The target was a bacterial VapC family toxin from a type II toxin-antitoxin system.

Target sequence: MMLIPDTNLLVRLLTQDDPAQFEWAKAVFARESILIPTTIVLETEWVLRYAYKFDKLAIFTAFNMLFGLPNVTLSEPNRVRQAMEWSQAGLDFADSLHLAAVEQGQQFSTFDEKLLAKAKTVTNVWVSSPMDGIS

Starting minibinder sequence: QWNMREALKMAEEAGEEYEREKREAKKKGGGEEDEERLRRILKFLEMLEALQELHDELEEREERRRERRRRHHHHHHHEEE

A model of the two together, with the target as the first chain:
């Protein structure tokens, strides 16, 4: 049976800030087959960064270990791996996940000039501004 | 693949950094900034230690399963001969 942990279960496992819930979360991860959806990966990164003040290096080191567990499966492992790589190269993780969902022949559109510049140097994704289409 | 080997190396390096920072903080009498830095390193180490514990437990469970399968398979082969 595959179990989907919510964000709080992952946070308790990773931060151990509630010792009783940590022990329950650890037991679940040791016993079950785990499936982690992409949206929960995204929310977990945000919580660890915003609420717990972990930096990118710490979060992605933990993710490499967590996702490397033999009983853990991600819904979109290649998308998450690509997003982590682009985020390590300088992009925000959420932006990296959005960009990693773009397929060949698709174009990512944004008003964010900083994102446009960074994505062009960091990724191979076709990115543009809505304003570029005006002749 | 997920970079387990690199993650374990980083855990080892963080442990060495923690001990180094702890010794330096003792020499300086410990300030608030030094204590906050040490706390962040410790939280990181605790997170990685929990994940390492899970890896070790899961490897131990898999080894016990492999031992049971080997014993069962050997027993079946013997009976069929």
């Amino acid at each position: 049976m595959m179990l989907i942990p919510d964000t709080n279960l992952l946070v308790r496992l990773l931060t151990q800030d509630d010792p009783a819930q940590f022990e329950w979360a650890k037991a679940v991860f040791a016993r079950e087959s785990i499936l982690i959806p992409t949206t929960i990966v995204l929310e977990t990164e945000w919580v660890l960064r915003y609420a717990y003040k972990f930096d990118k290096l710490a979060i992605f080191t933990a993710f490499n270990m967590l996702f490397g567990l033999p009983n853990v499966t991600l819904s979109e492992p290649n998308r998450v791996r690509q997003a982590m790589e682009w985020s390590q190269a300088g992009l925000d993780f959420a932006d990296s996940l959005h960009l990693a969902a773009v397929e060949q022949g698709q174009q990512f559109s944004t008003f964010d000039e900083k994102l446009l510049a960074k994505a062009k140097t960091v990724t191979n994704v076709w990115v543009s501004s809505p304003m570029d289409g005006i002749s | 693949q997920w970079n387990m080997r690199e993650a374990l190396k980083m855990a080892e390096e963080a442990g060495e950094e923690y001990e180094r920072e702890k010794r330096e903080a003792k020499k300086k009498g410990g300030g608030e900034e030094d204590e906050e830095r040490l706390r962040r390193i410790l939280k990181f180490l605790e997170m990685l230690e929990a994940l390492q514990e899970l890896h070790d437990e899961l490897e131990e469970r898999e080894e016990r399963r492999r031992e049971r399968r080997r014993r069962h398979h050997h027993h079946h082969h013997h009976e069929e001969e």

All structures and outcomes below were computed by a structure prediction model, and none was tested experimentally.

## Mutant 1

Trp2→Val + Gln52→Leu was made on the starting binder, the initial template. Trp2, in the N-terminal loop, lay against target Phe67, Gly68, Leu74, Pro77, Val80, Arg81 and Met84, while Gln52 grazed target Met65. Predicted binding was weaker, and the template was kept. Val2 reached only target Asn64 and Gly68, and Leu52 met Met65. Valine was possibly too small for this largely hydrophobic patch, though neither mutation was tested alone.

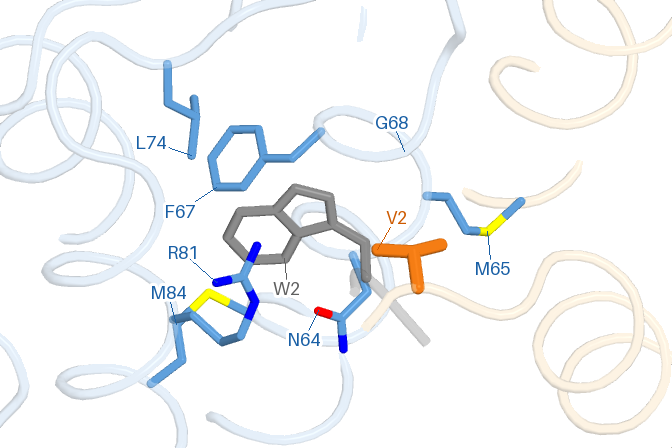
Trp2→Val, with the old side chain gray, the new one orange and target residues, including Asn64, Phe67 and Gly68, blue. These views use one predicted model apiece and draw its polar contacts as dashes; the text follows the consensus of the predictions, so the two can differ.

## Mutant 2

Met47→Ile + Arg61→Lys changed binder helix 2, where Met47 touched target Leu14, Phe54, Ala58 and Ala62, and Arg61 hydrogen-bonded to the backbone of target Ala30. Predicted affinity was about the same, so neither was retained. Ile47 kept target Leu14 and Phe54, and Lys61 kept the bond, suggesting that similar chemistry sufficed.

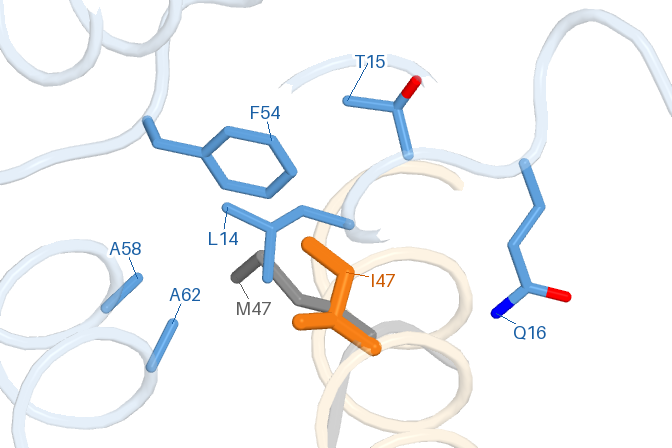
Met47→Ile near target Leu14, Phe54, Ala58 and Ala62.

## Mutant 3

Trp2→Ala + Leu58→Ala trimmed the loop tryptophan and a helix 2 leucine that rested on target Ala30, Leu69, Pro70 and Asn71. The mutant was predicted to bind about as tightly as the template, which stayed. Ala2 had no lasting contact, and Ala58 touched only target Pro70. Binder His55 gained target Gly68, but the contacts did not explain why such losses were tolerated.

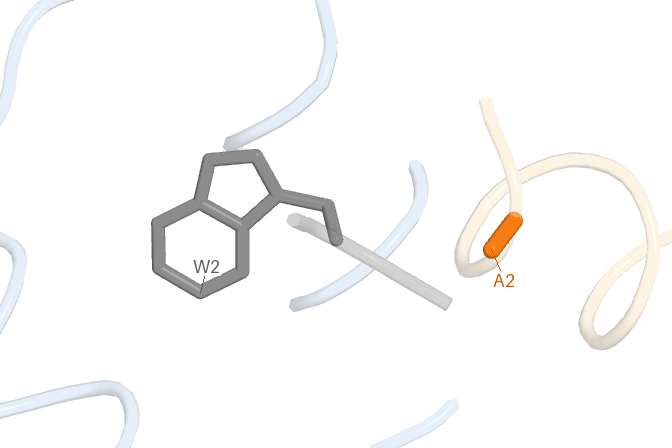
Trp2→Ala, with the old binder overlaid on the new pose.

## Mutant 4

Lys9→Ala + Glu16→Ala removed two helix 1 charges that had no stable target contact. Predicted binding hardly moved, and the pair was dropped. The alanines also stayed clear of the target, probably explaining the indifference.

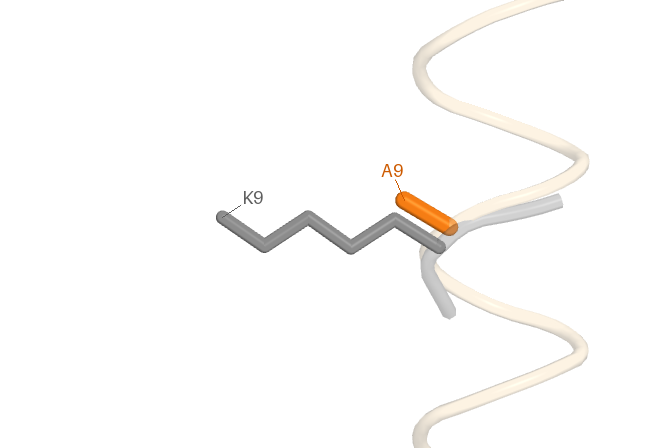
Lys9→Ala, with no target residue close enough to draw.

## Mutant 5

Gly31→Ser altered a binder loop residue outside the interface. This was a better predicted binder and became the template. Ser31 did not engage the target either, so the contacts offered no explanation. Serine is less flexible than glycine and may have steadied the loop.

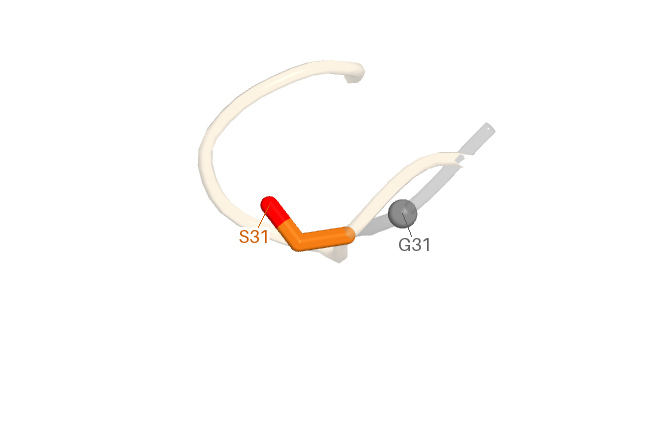
Gly31→Ser, with no target residue nearby.

## Mutant 6

Arg61→Glu reversed the charge of the side chain bonded to the backbone of target Ala30. With predicted affinity essentially unchanged, the template stood. Glu61, unable to donate that hydrogen bond, lost the contact, so the bond probably contributed little.

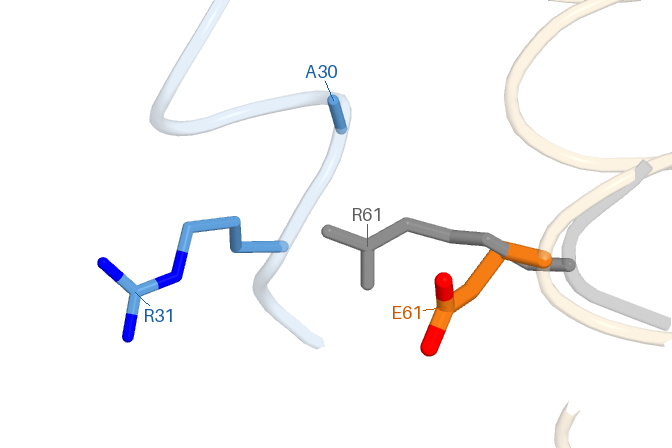
Arg61→Glu beside target Ala30 and Arg31.

## Mutant 7

Met4→Gln + Met10→Thr made helix 1 more polar. Met4 had touched target Met65 and Gly68, and Met10 target Leu57 and Thr61. The mutant was a comparable predicted binder and was set aside. Gln4 traded target Met65 for a hydrogen bond to the Gly68 backbone, perhaps an even exchange, while Thr10 kept methionine's partners.

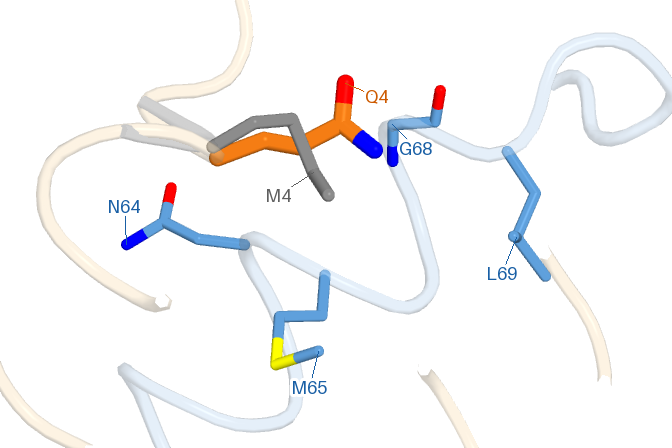
Met4→Gln with target Asn64, Met65, Gly68 and Leu69.

## Mutant 8

Phe44→Met + Leu48→Gly changed helix 2 where it faced a target helix: Phe44 met target Ala58 and Thr61, and Leu48 target Thr61, Ala62 and Met65. Predicted binding was far weaker, and both were discarded. Met44 retained only target Ala58, and Gly48 scarcely reached Met65. Lost hydrophobic bulk and glycine's tendency to destabilize helices were both plausible causes.

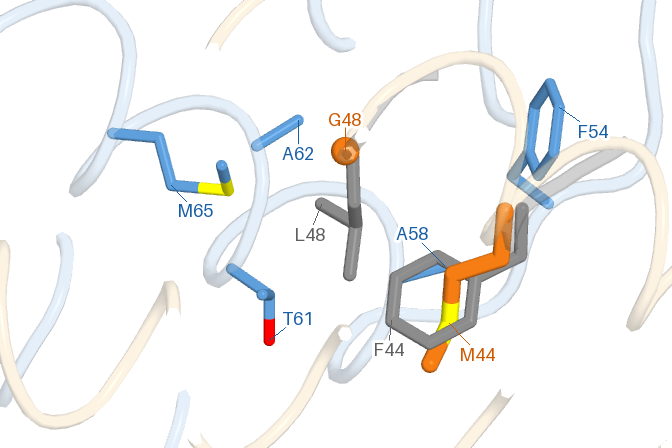
Phe44→Met + Leu48→Gly opposite target Ala58, Thr61, Ala62 and Met65.

## Mutant 9

Lys43→Met + Ala50→Leu replaced helix 2 residues that touched target Phe54 and Phe22, respectively. The mutant was predicted to bind more tightly and took over as template. Both contacts survived, with Met43 adding target Thr15 and Tyr52, and Leu50 adding target Leu13 and Lys26. Together they probably buried more nonpolar surface around the target's aromatic rings, though their separate shares were unknown.

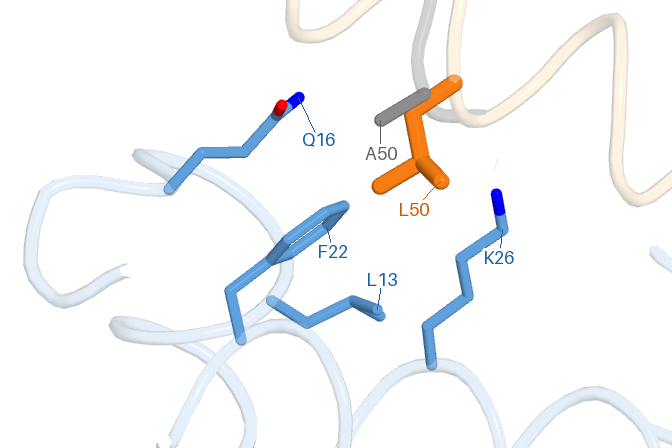
Ala50→Leu among target Leu13, Gln16, Phe22 and Lys26.

## Mutant 10

Trp2→Arg + Arg61→Leu exchanged the ring on the target's Phe67 patch and the hydrogen-bond donor to target Ala30. Predicted affinity was lower, leaving the template in place. Neither new residue held a target contact. Since Arg61→Glu had been tolerated, the likelier cause was putting a charge in place of tryptophan at a mostly nonpolar patch.

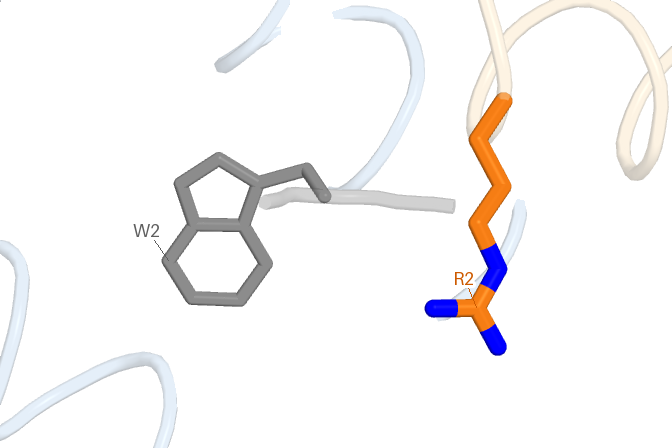
Trp2→Arg, with the old binder superimposed on the new pose.

## Mutant 11

Leu51→Ala + Glu59→Asp shortened two helix 2 side chains. Leu51 sat among target Leu14, Ala62, Met65 and Leu66, whereas Glu59 only brushed target Pro70. This was a far poorer predicted binder and was rejected. It could not be placed reliably on the target, so its contacts were unknown. Emptying the hydrophobic site filled by Leu51 seemed the more probable cause.

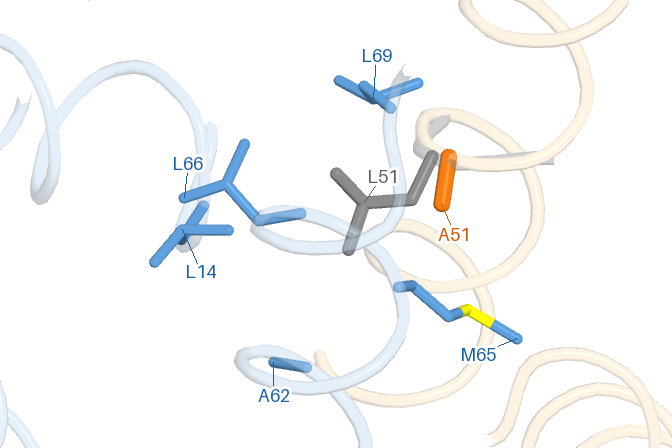
Leu51→Ala with target Leu14, Ala62, Met65, Leu66 and Leu69.

## Mutant 12

Met10→Gln + Ala14→Val changed adjacent turns of helix 1. Met10 lay on target Leu57 and Thr61, while Ala14 had no persistent contact. Predicted binding was stronger, and this mutant became the template. Val14 now covered target Leu57 and Thr61, and Gln10 kept Thr61 while hydrogen-bonding to target Asn64. Binder Trp2 also gained hydrogen bonds to Asn64. The pair may have divided the work, valine supplying packing and glutamine a polar partner.

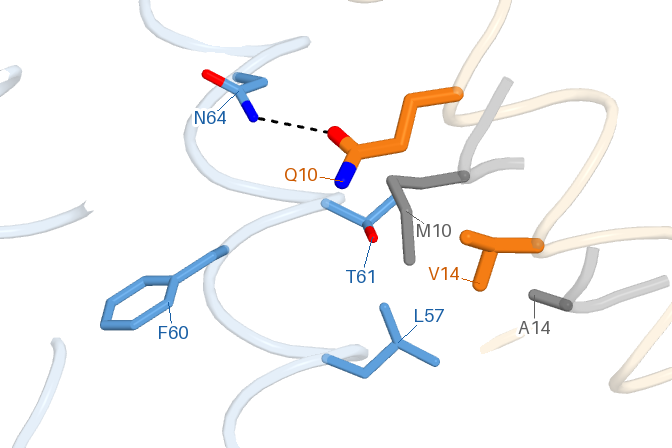
Met10→Gln + Ala14→Val near target Leu57, Thr61 and Asn64, with the old binder overlaid on the new pose.

## Mutant 13

Glu46→Arg + Arg61→Lys affected a helix 2 residue whose backbone bonded to target Gln16, and the side chain bonded to target Ala30. Predicted affinity stayed level, and the template remained. Both bonds persisted, presumably because the first needed no particular side chain and lysine could donate the second.

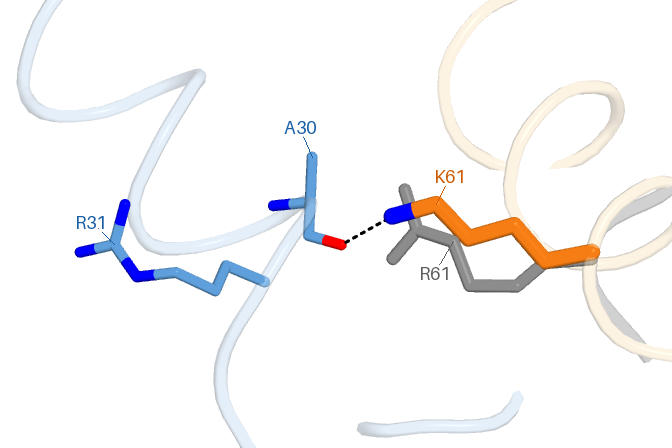
Arg61→Lys beside target Ala30 and Arg31.

## Mutant 14

Asn3→Gln + Glu46→Arg changed a loop residue that by now lacked a stable target contact, along with the partner of target Gln16. The mutant was predicted to bind more weakly and was not kept. Arg46 preserved its bond, and the Gln3 backbone gained one to target Asn64, so the contacts left the decline unexplained. Mutant 13 pointed tentatively to Gln3.

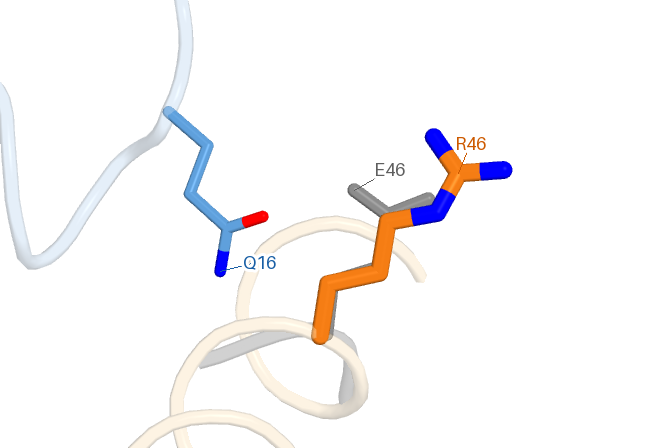
Glu46→Arg next to target Gln16.

## Mutant 15

Glu57→Ile + Glu63→Arg replaced helix 2 glutamates, the first skimming target Ala30 and the second off the interface. There was no appreciable change in predicted binding, and neither was adopted. Binder Leu54 gained target Phe29, but Ile57 and Arg63 were no more engaged than before, probably being too peripheral to matter.

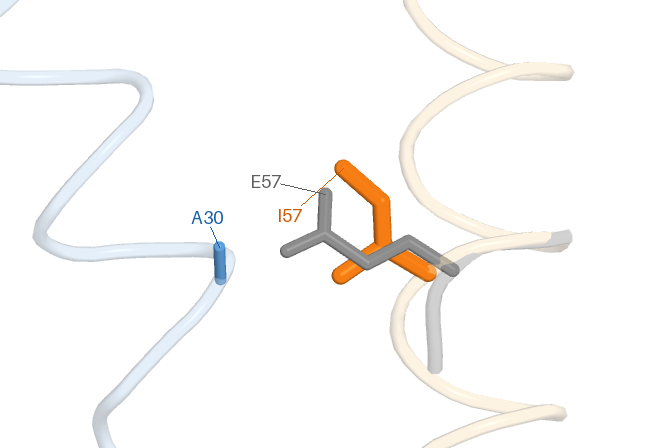
Glu57→Ile near target Ala30.

## Mutant 16

Gln1→Ser + Gln10→His altered the N-terminal residue, which grazed target Arg81, and the glutamine that met target Thr61 and Asn64. The result was a poorer predicted binder, so the template held. Ser1 still grazed Arg81. His10 touched target Leu57 and Thr61, but neither it nor binder Trp2 hydrogen-bonded to target Asn64. Losing that polar network was a plausible cause.

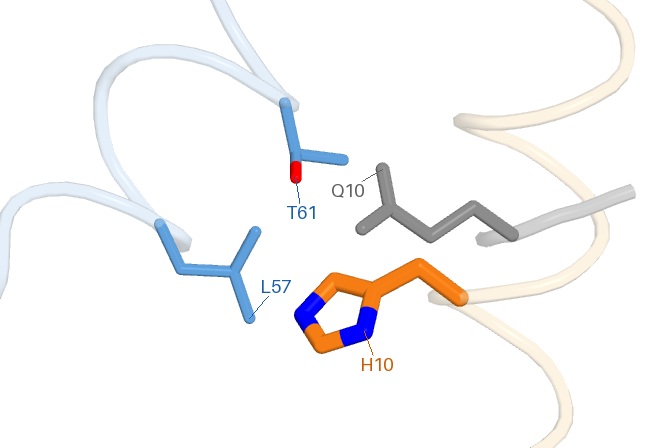
Gln10→His by target Leu57 and Thr61, with the old binder superimposed on the new pose.

## Mutant 17

Trp2→Ala + Glu46→Arg replaced the tryptophan, now bonded to target Asn64 as well as covering the Phe67 patch, and the partner of target Gln16. Predicted affinity was lower, and the pair was discarded. Ala2 lost contact, while Arg46 kept its backbone bond. Alanine had been tolerated in mutant 3, so Trp2 may have mattered more in this template, though Arg46 could have contributed.

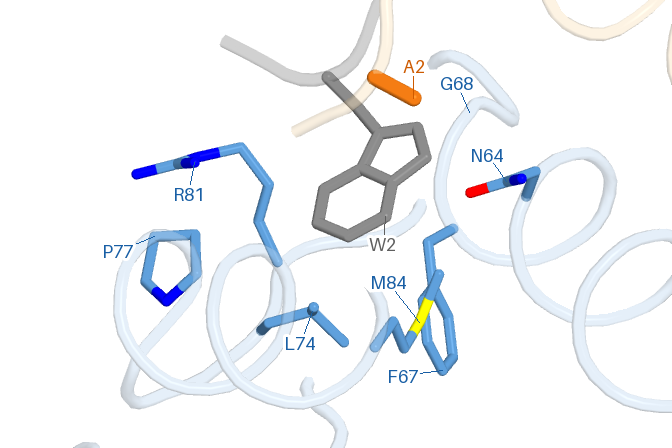
Trp2→Ala with target Asn64, Phe67, Leu74, Pro77, Arg81 and Met84.

## Final design and interface preferences

The best design was mutant 12, carrying Met10→Gln + Ala14→Val + Gly31→Ser + Lys43→Met + Ala50→Leu. It was predicted to bind far more tightly than the starting binder, with a confidently modelled interface.

Final sequence: QWNMREALKQAEEVGEEYEREKREAKKKGGSEEDEERLRRILMFLEMLELLQELHDELEEREERRRERRRRHHHHHHHEEE

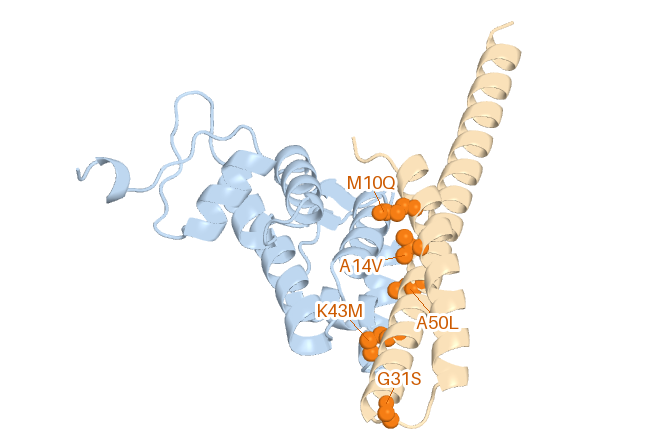
The final complex, with the target pale blue, the binder pale orange and side chains differing from the start as orange spheres.

The predictions favored a bulky hydrophobic face on binder helix 2. Phe44, Met47 and Leu51 covered the target surface around Leu14, Phe54, Ala62 and Met65, while Met43 and Leu50 extended the face toward target Tyr52 and Phe22. On helix 1, they favored nonpolar Val14 against target Leu57, paired with the Gln10 amide bonded to target Asn64. In the binder's loops, they preferred Ser31 and usually the large aromatic Trp2 on the target's Phe67 patch.

Binder positions 9, 16, 57, 61 and 63 tolerated changes of charge. The predictions argued against mutants that disrupted the bonds to target Asn64, and most strongly against those that stripped bulk from binder Phe44 and Leu48 together, or from Leu51.